Q: The target is a DUF721 domain-containing protein from Spirochaetales, possibly just one domain of it: MVLRRLKIDPHDPKNSLGFAWQEIVTERLYPHVKIVDIKMHTLVLRADHPSWAQITMMQQKRIIGELQRRYPSLEITTIQVIT

The starting nanobody is: QVQLVESGGGLVQVGGSLRLSCVVSGSVSPLDEIGWYRQAPGKRREMVADIILPDKIDYAGSVKGRFTISRDNAKKTSYLQMNNVKPEDTGVYYCRLIGDGIYWGQGTQVTVSS

Backbone model:
């Protein structure tokens, strides 16, 4: 399976989040907003344009709610978006 | 909670026009994303038009210049004006709201006939 070839541990919650990312942010944001890192309860995202960063921040309450519901062990409470 | 009800579907001749409505009940912000999607039998549901923000509206390439999405915040209603319809526009049309969650309507059938 492709996951083993890519050095990805599918049991790591961070890898599982990567596979569900499109469902969480929807198909509208997914092409423009990528997961960069998770550190100190913050999900760090990169947007390919400032307008997509703004849209992501405007949806942040919904996105954080979904992250907490799907991945409570990651304890994500904030989102930071860099461009 | 939040519910979406589509209406205005029906039979329309090729080259004709039809206006769909999506009424949102419950709590909604003018800044919530609202859009129209469609699904033909045996195909994936696809975006047709989407008001991502008041100043950021997107259309599928296949409908640009023919369809117009709008919203009336006082009536909590989104409209899809469908002009110059083609047979490939046939399908079930759904509205979607992204606010404090993701909400879908039940859909309204549009059938384009010659």
């Amino acid at each position: 399976m492709v996951l083993r070839r890519l050095k990805i541990d599918p049991h790591d919650p961070k890898n599982s989040l990567g596979f569900a990312w499109q469902e969480i942010v929807t198909e509208r944001l997914y092409p423009h907003v990528k997961i960069v890192d998770i550190k100190m309860h913050t999900l760090v995202l990169r947007a390919d344009h400032p307008s997509w960063a703004q849209i992501t921040m405007m949806q942040q309450k919904r996105i954080i709610g979904e992250l907490q519901r799907r991945y409570p062990s990651l304890e994500i409470t904030t989102i930071q978006v860099i461009t | 909670q939040v519910q979406l009800v589509e209406s205005g579907g029906g039979l329309v001749q090729v080259g004709g026009s039809l206006r769909l409505s999506c009424v949102v009940s419950g709590s909604v912000s003018p800044l919530d994303e609202i859009g129209w999607y469609r699904q033909a039998p045996g195909k994936r549901r696809e975006m047709v038009a989407d008001i991502i923000l008041p100043d950021k509206i997107d259309y599928a390439g296949s409908v640009k210049g023919r369809f117009t999405i709008s919203r009336d915040n006082a009536k909590k209603t989104s409209y899809l004006q469908m002009n110059n319809v083609k047979p490939e526009d046939t399908g079930v049309y759904y509205c979607r709201l992204i606010g404090d969650g993701i909400y879908w309507g039940q859909g309204t059938q549009v059938t384009v006939s010659s």

Where do they meet?

A: The site spans target loop residues T26, E27 and R28 and a helical surface from S51 to R62. Numbering is sequential along each chain and follows no antibody scheme.

Binder D50 and D58 in CDR2 form salt bridges with target R28, while framework Y37 and CDR3 R96 engage target E27. Binder I52 and K56 lie against target W52, binder L31 and L53 against target M58, and binder I98 and I102 against target R62.

All structures and shifts in binding here are computed, and none has been checked by experiment.

Q: What does the binder replacement D50L do?

A: It is predicted to impair binding severely. Binder D50 pairs with target R28, and with leucine there is no reliable bound arrangement. Removing a negative charge beside that arginine is the likely cause.

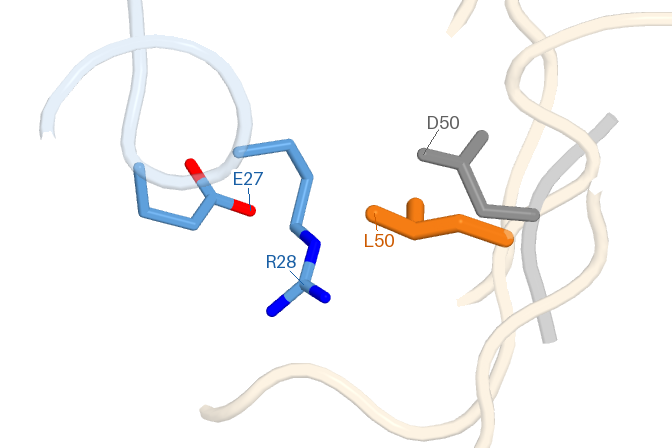
D50L beside target E27 and R28, with the old side chain gray, the new one orange and target residues blue. Each close-up shows one of several predicted models, with close polar atoms joined by dashes; the text goes by what most predictions agree on, which may be fewer bonds.

Q: And P30S+D58E?

A: This variant comes out far behind in the prediction. Binder P30 in CDR1 has no stable target contact, whereas D58 rests against target R28 and pairs with its charge. The variant cannot be placed with confidence, so altered loop shape and the longer acid cannot be told apart as causes.

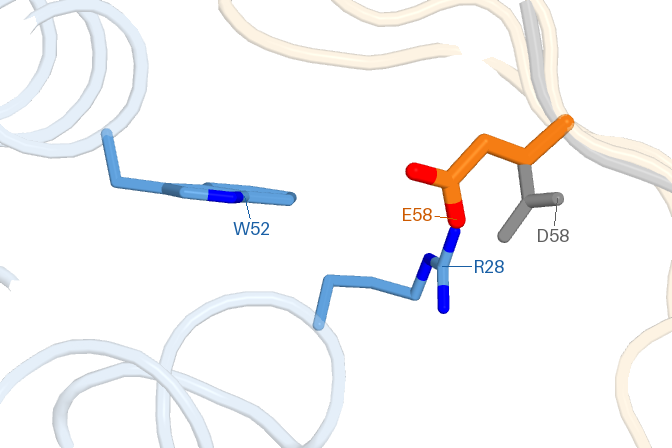
D58E near target R28 and W52, with the variant laid onto the earlier design's pose.

Q: What about L31N+K56I?

A: Predicted affinity rises, making this the running best. Binder N31 keeps leucine's contact with target M58. Position 56 leaves target W52 and just grazes target I55. Binder L53 gains target Q54, while binder I52 and D58 stop packing against target W52 and R28, respectively. Shedding a charge near a hydrophobic surface may help, but neither replacement is isolated.

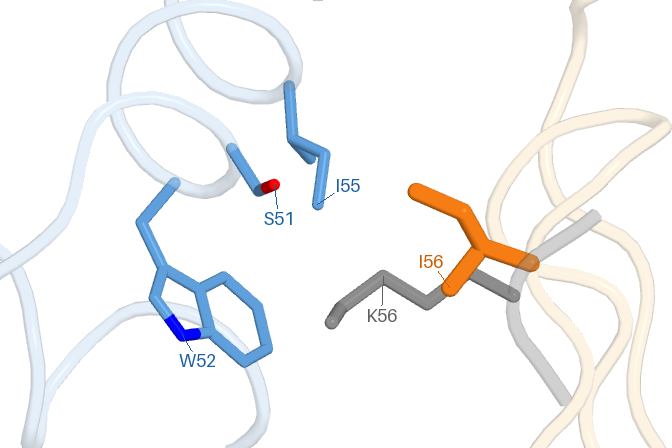
K56I with target S51, W52 and I55.

Q: On that background, how does I52V+L53Y+I56M fare?

A: The predicted effect is negative. In CDR2, V52 adds target R28 to its I55 contact, and M56 settles against target W52 and I55. However, binder Y53 keeps only target M58, giving up Q54 and I55, and binder I102 loses target R62. Those losses may outweigh the gains.

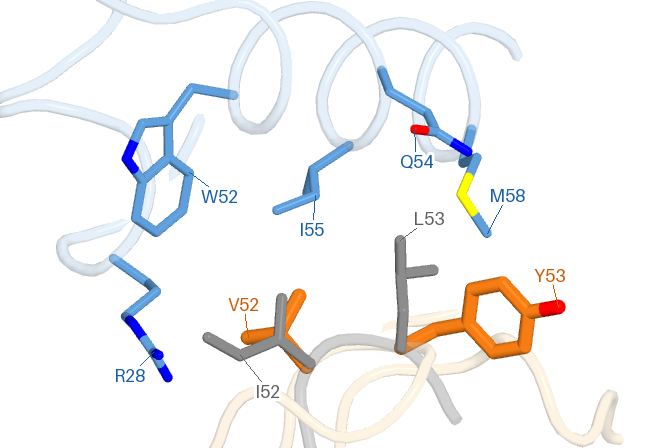
L53Y and I52V among target R28, W52, Q54, I55 and M58.

Q: What happens with L53P+I98M+D100E?

A: Predicted affinity falls sharply. Before the change, binder L53 covers target Q54, I55 and M58, binder I98 meets target T26 and R62, and binder D100 brushes that arginine. Afterward, no dependable complex emerges. Proline could remove packing and distort CDR2, though the CDR3 replacements may contribute.

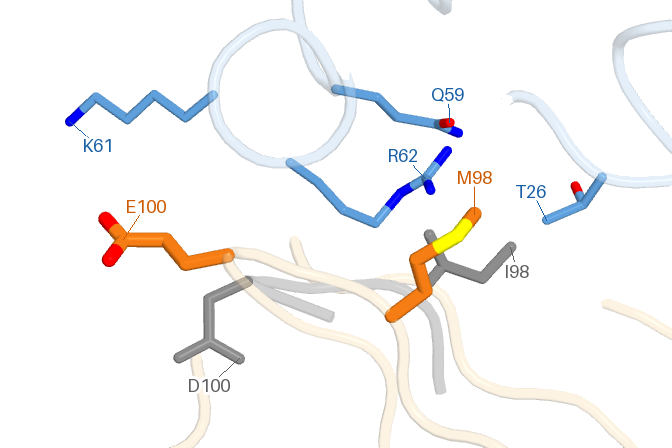
I98M and D100E near target T26, Q59, K61 and R62.

Q: And I56F alone?

A: Predicted binding is essentially unchanged, so the running best keeps I56. The ring lies against target W52 and I55, where isoleucine only grazes the latter, but binder L53 loses target Q54. The gain and loss may cancel.

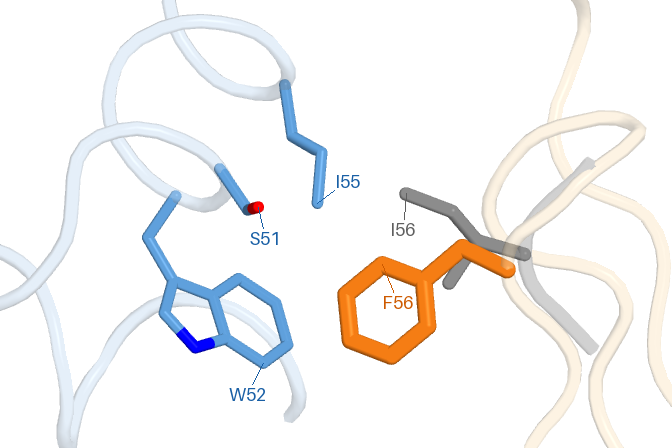
I56F beside target S51, W52 and I55.

Q: How about E33L+I52F+G99E?

A: It is predicted to impair binding greatly, and its placement is uncertain. Leucine cannot make the hydrogen bond from CDR1 E33 to target Q59. Phenylalanine adds bulk where binder I52 meets target I55, and glutamate replaces a flexible CDR3 glycine skimming target R62. Any of these could be responsible.

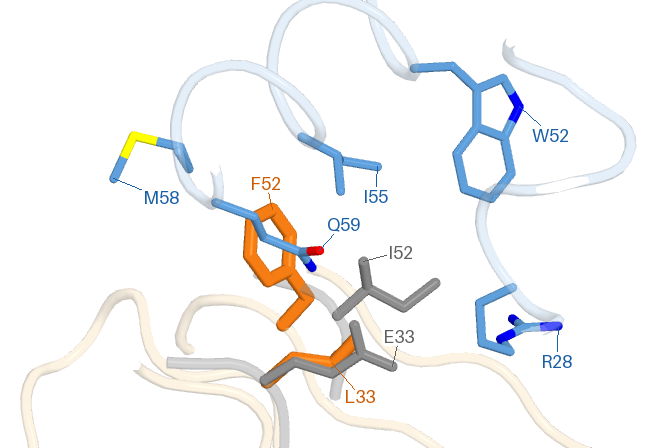
I52F and E33L near target R28, W52, I55, M58 and Q59, with the variant overlaid on the earlier design's pose.

Q: What does I102Y do?

A: The predicted effect is strongly negative. Binder I102 in CDR3 sits against target T26 and R62, and tyrosine yields no convincing complex. Its large, flat ring may fit poorly where a compact branched chain sits.

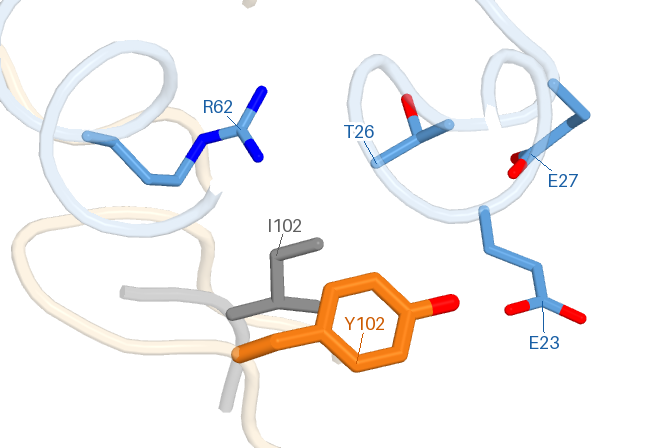
I102Y with target E23, T26, E27 and R62.

Q: And I52K+I98S?

A: The pair comes out well behind in the prediction, with no settled binding geometry. Lysine brings a positive charge to the contact with target I55, near target R28. Serine removes most of the side chain that meets target T26 and R62. Both plausibly cost nonpolar packing.

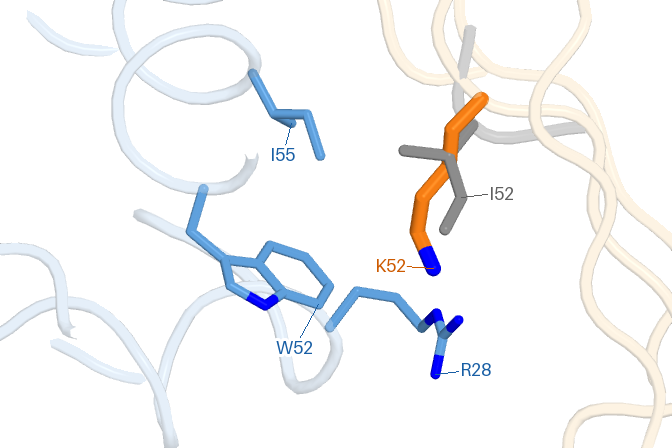
I52K near target R28, W52 and I55, with the variant superimposed on the earlier design's pose.

Q: What about R96Y?

A: Predicted affinity falls steeply. Binder R96 forms a salt bridge with target E27, which neutral tyrosine cannot reproduce, and the variant has no trustworthy placement. That charge pair appears to be an anchor.

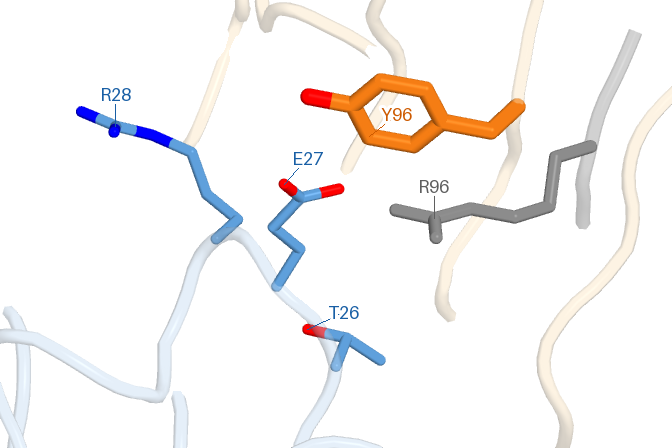
R96Y beside target T26, E27 and R28.

Q: How does I52L+I56L+D58E compare?

A: It is predicted to improve binding greatly and becomes the running best. Binder L52 adds target W52 to its I55 contact, L56 lightly touches target S51 and I55, and E58 preserves the salt bridge with target R28. Binder M47, in the framework, and D50 now pack against that arginine, while binder I98 trades target T26 for Q59.

Closer packing around target R28 and W52 may explain the gain, though no single replacement can take the credit. Glutamate at 58 is evidently acceptable here, despite the P30S+D58E result.

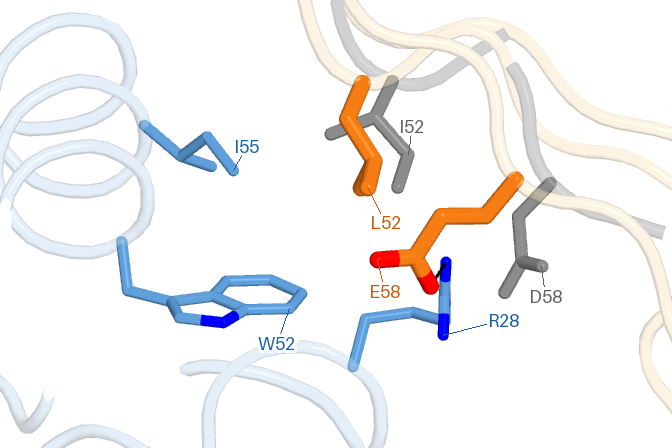
I52L and D58E with target R28, W52 and I55.

Q: From there, what does N31L+E33N do?

A: It comes out far behind in the prediction. Binder L31 fails to hold asparagine's contact with target M58, and N33 only brushes target Q59, losing the hydrogen bond. The binder also loses Y37's hydrogen bond to target E27 and M47's contact with target R28. Asparagine may be too short at 33, but its effect is not isolated.

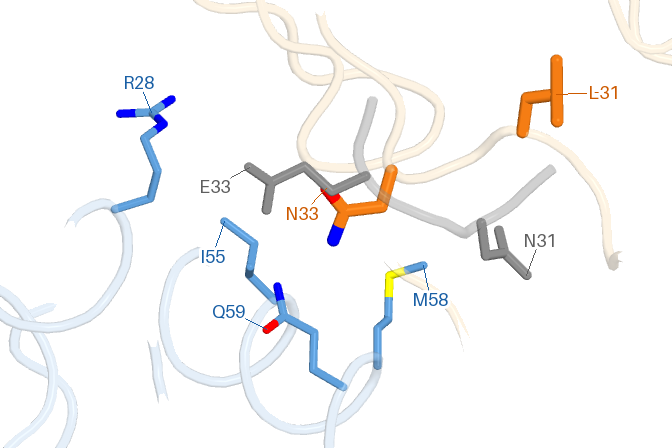
E33N and N31L near target R28, I55, M58 and Q59.

Q: And E58L?

A: The predicted effect is negative, and large. Leucine still touches target R28 but cannot form the salt bridge, and binder D50 stops packing against that arginine. As at 50, the negative charge seems to matter.

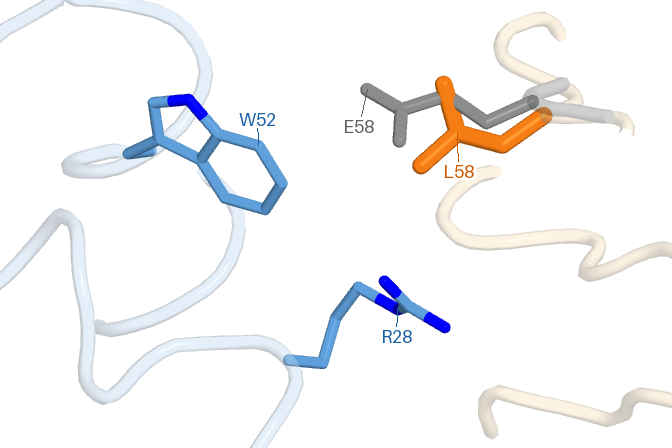
E58L beside target R28 and W52.

Q: What about L56I?

A: Predicted affinity rises, giving a new running best. Leucine's glancing contacts with target S51 and I55 give way to real packing against I55. Isoleucine's shape may suit this remodelled CDR2, since it only grazes target I55 before I52L+D58E.

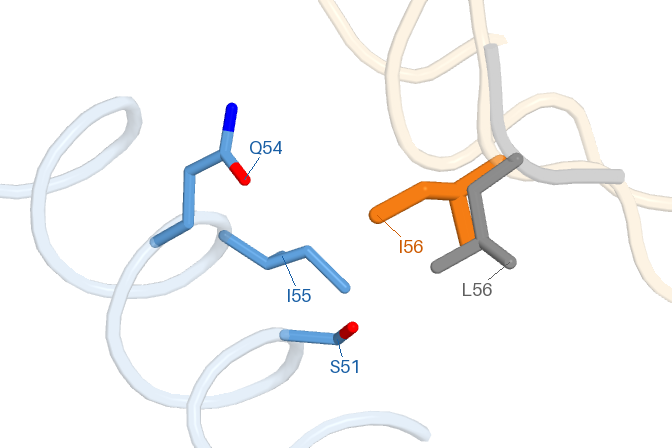
L56I with target S51, Q54 and I55.

Q: How does L53F fare?

A: It is predicted to impair binding heavily. Phenylalanine retains target Q54 and M58 but loses leucine's contact with target I55, as tyrosine does in its variant. An aromatic ring seems less able to follow this helical surface.

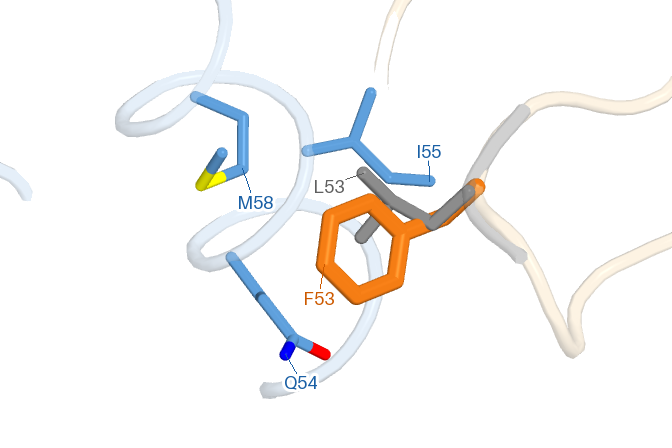
L53F against target Q54, I55 and M58.

Q: And I98L+G99L+G101Q?

A: Predicted affinity falls a long way, and no reliable complex remains. Binder I98 normally rests on target Q59 and R62, with both CDR3 glycines skimming that arginine. New side chains could crowd it or restrict the loop, but the contacts cannot settle the cause.

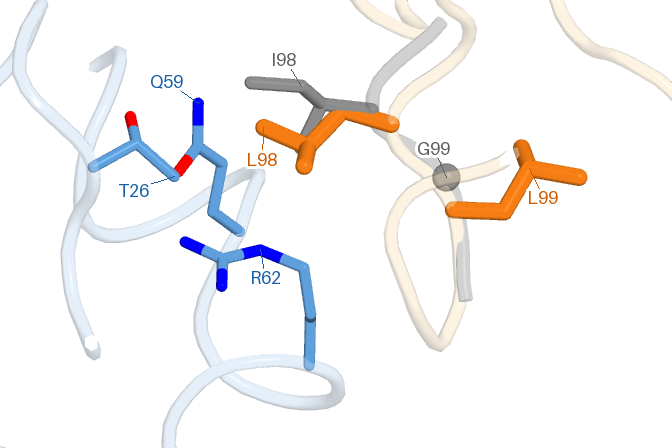
I98L and G99L near target T26, Q59 and R62.

Q: Which design is best overall?

A: The one carrying L31N+I52L+K56I+D58E. It comes out far ahead of the start in the prediction, with a confidently modelled interface: QVQLVESGGGLVQVGGSLRLSCVVSGSVSPNDEIGWYRQAPGKRREMVADILLPDIIEYAGSVKGRFTISRDNAKKTSYLQMNNVKPEDTGVYYCRLIGDGIYWGQGTQVTVSS

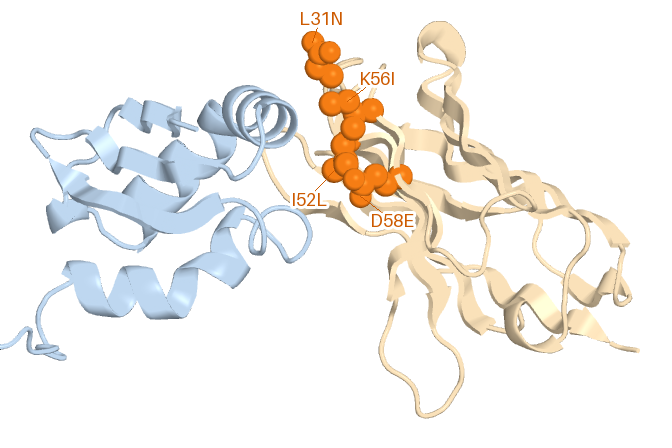
The whole final complex, with the target pale blue, the binder pale orange and side chains that differ from the start as orange spheres.

Q: So what does this target want from a binder?

A: At the target loop, the predictions favor complementary charges: binder D50 and E58 for target R28, with M47 packed alongside, and binder R96 for target E27, supported by Y37's hydrogen bond.

Along the helix, they favor branched aliphatic side chains. Binder L52, L53 and I56 gather around target I55, with L52 also reaching target R28 and W52, while binder I98 and I102 meet target R62. In CDR1, the favored design has N31 against target M58 and E33 bonded to target Q59.

The predictions argue against removing the charges at binder 50, 58 or 96, and against aromatic rings at 53 or 102; a ring at 56 brings no gain. They also favor keeping binder P30, G99 and G101, though that evidence comes only from combined replacements.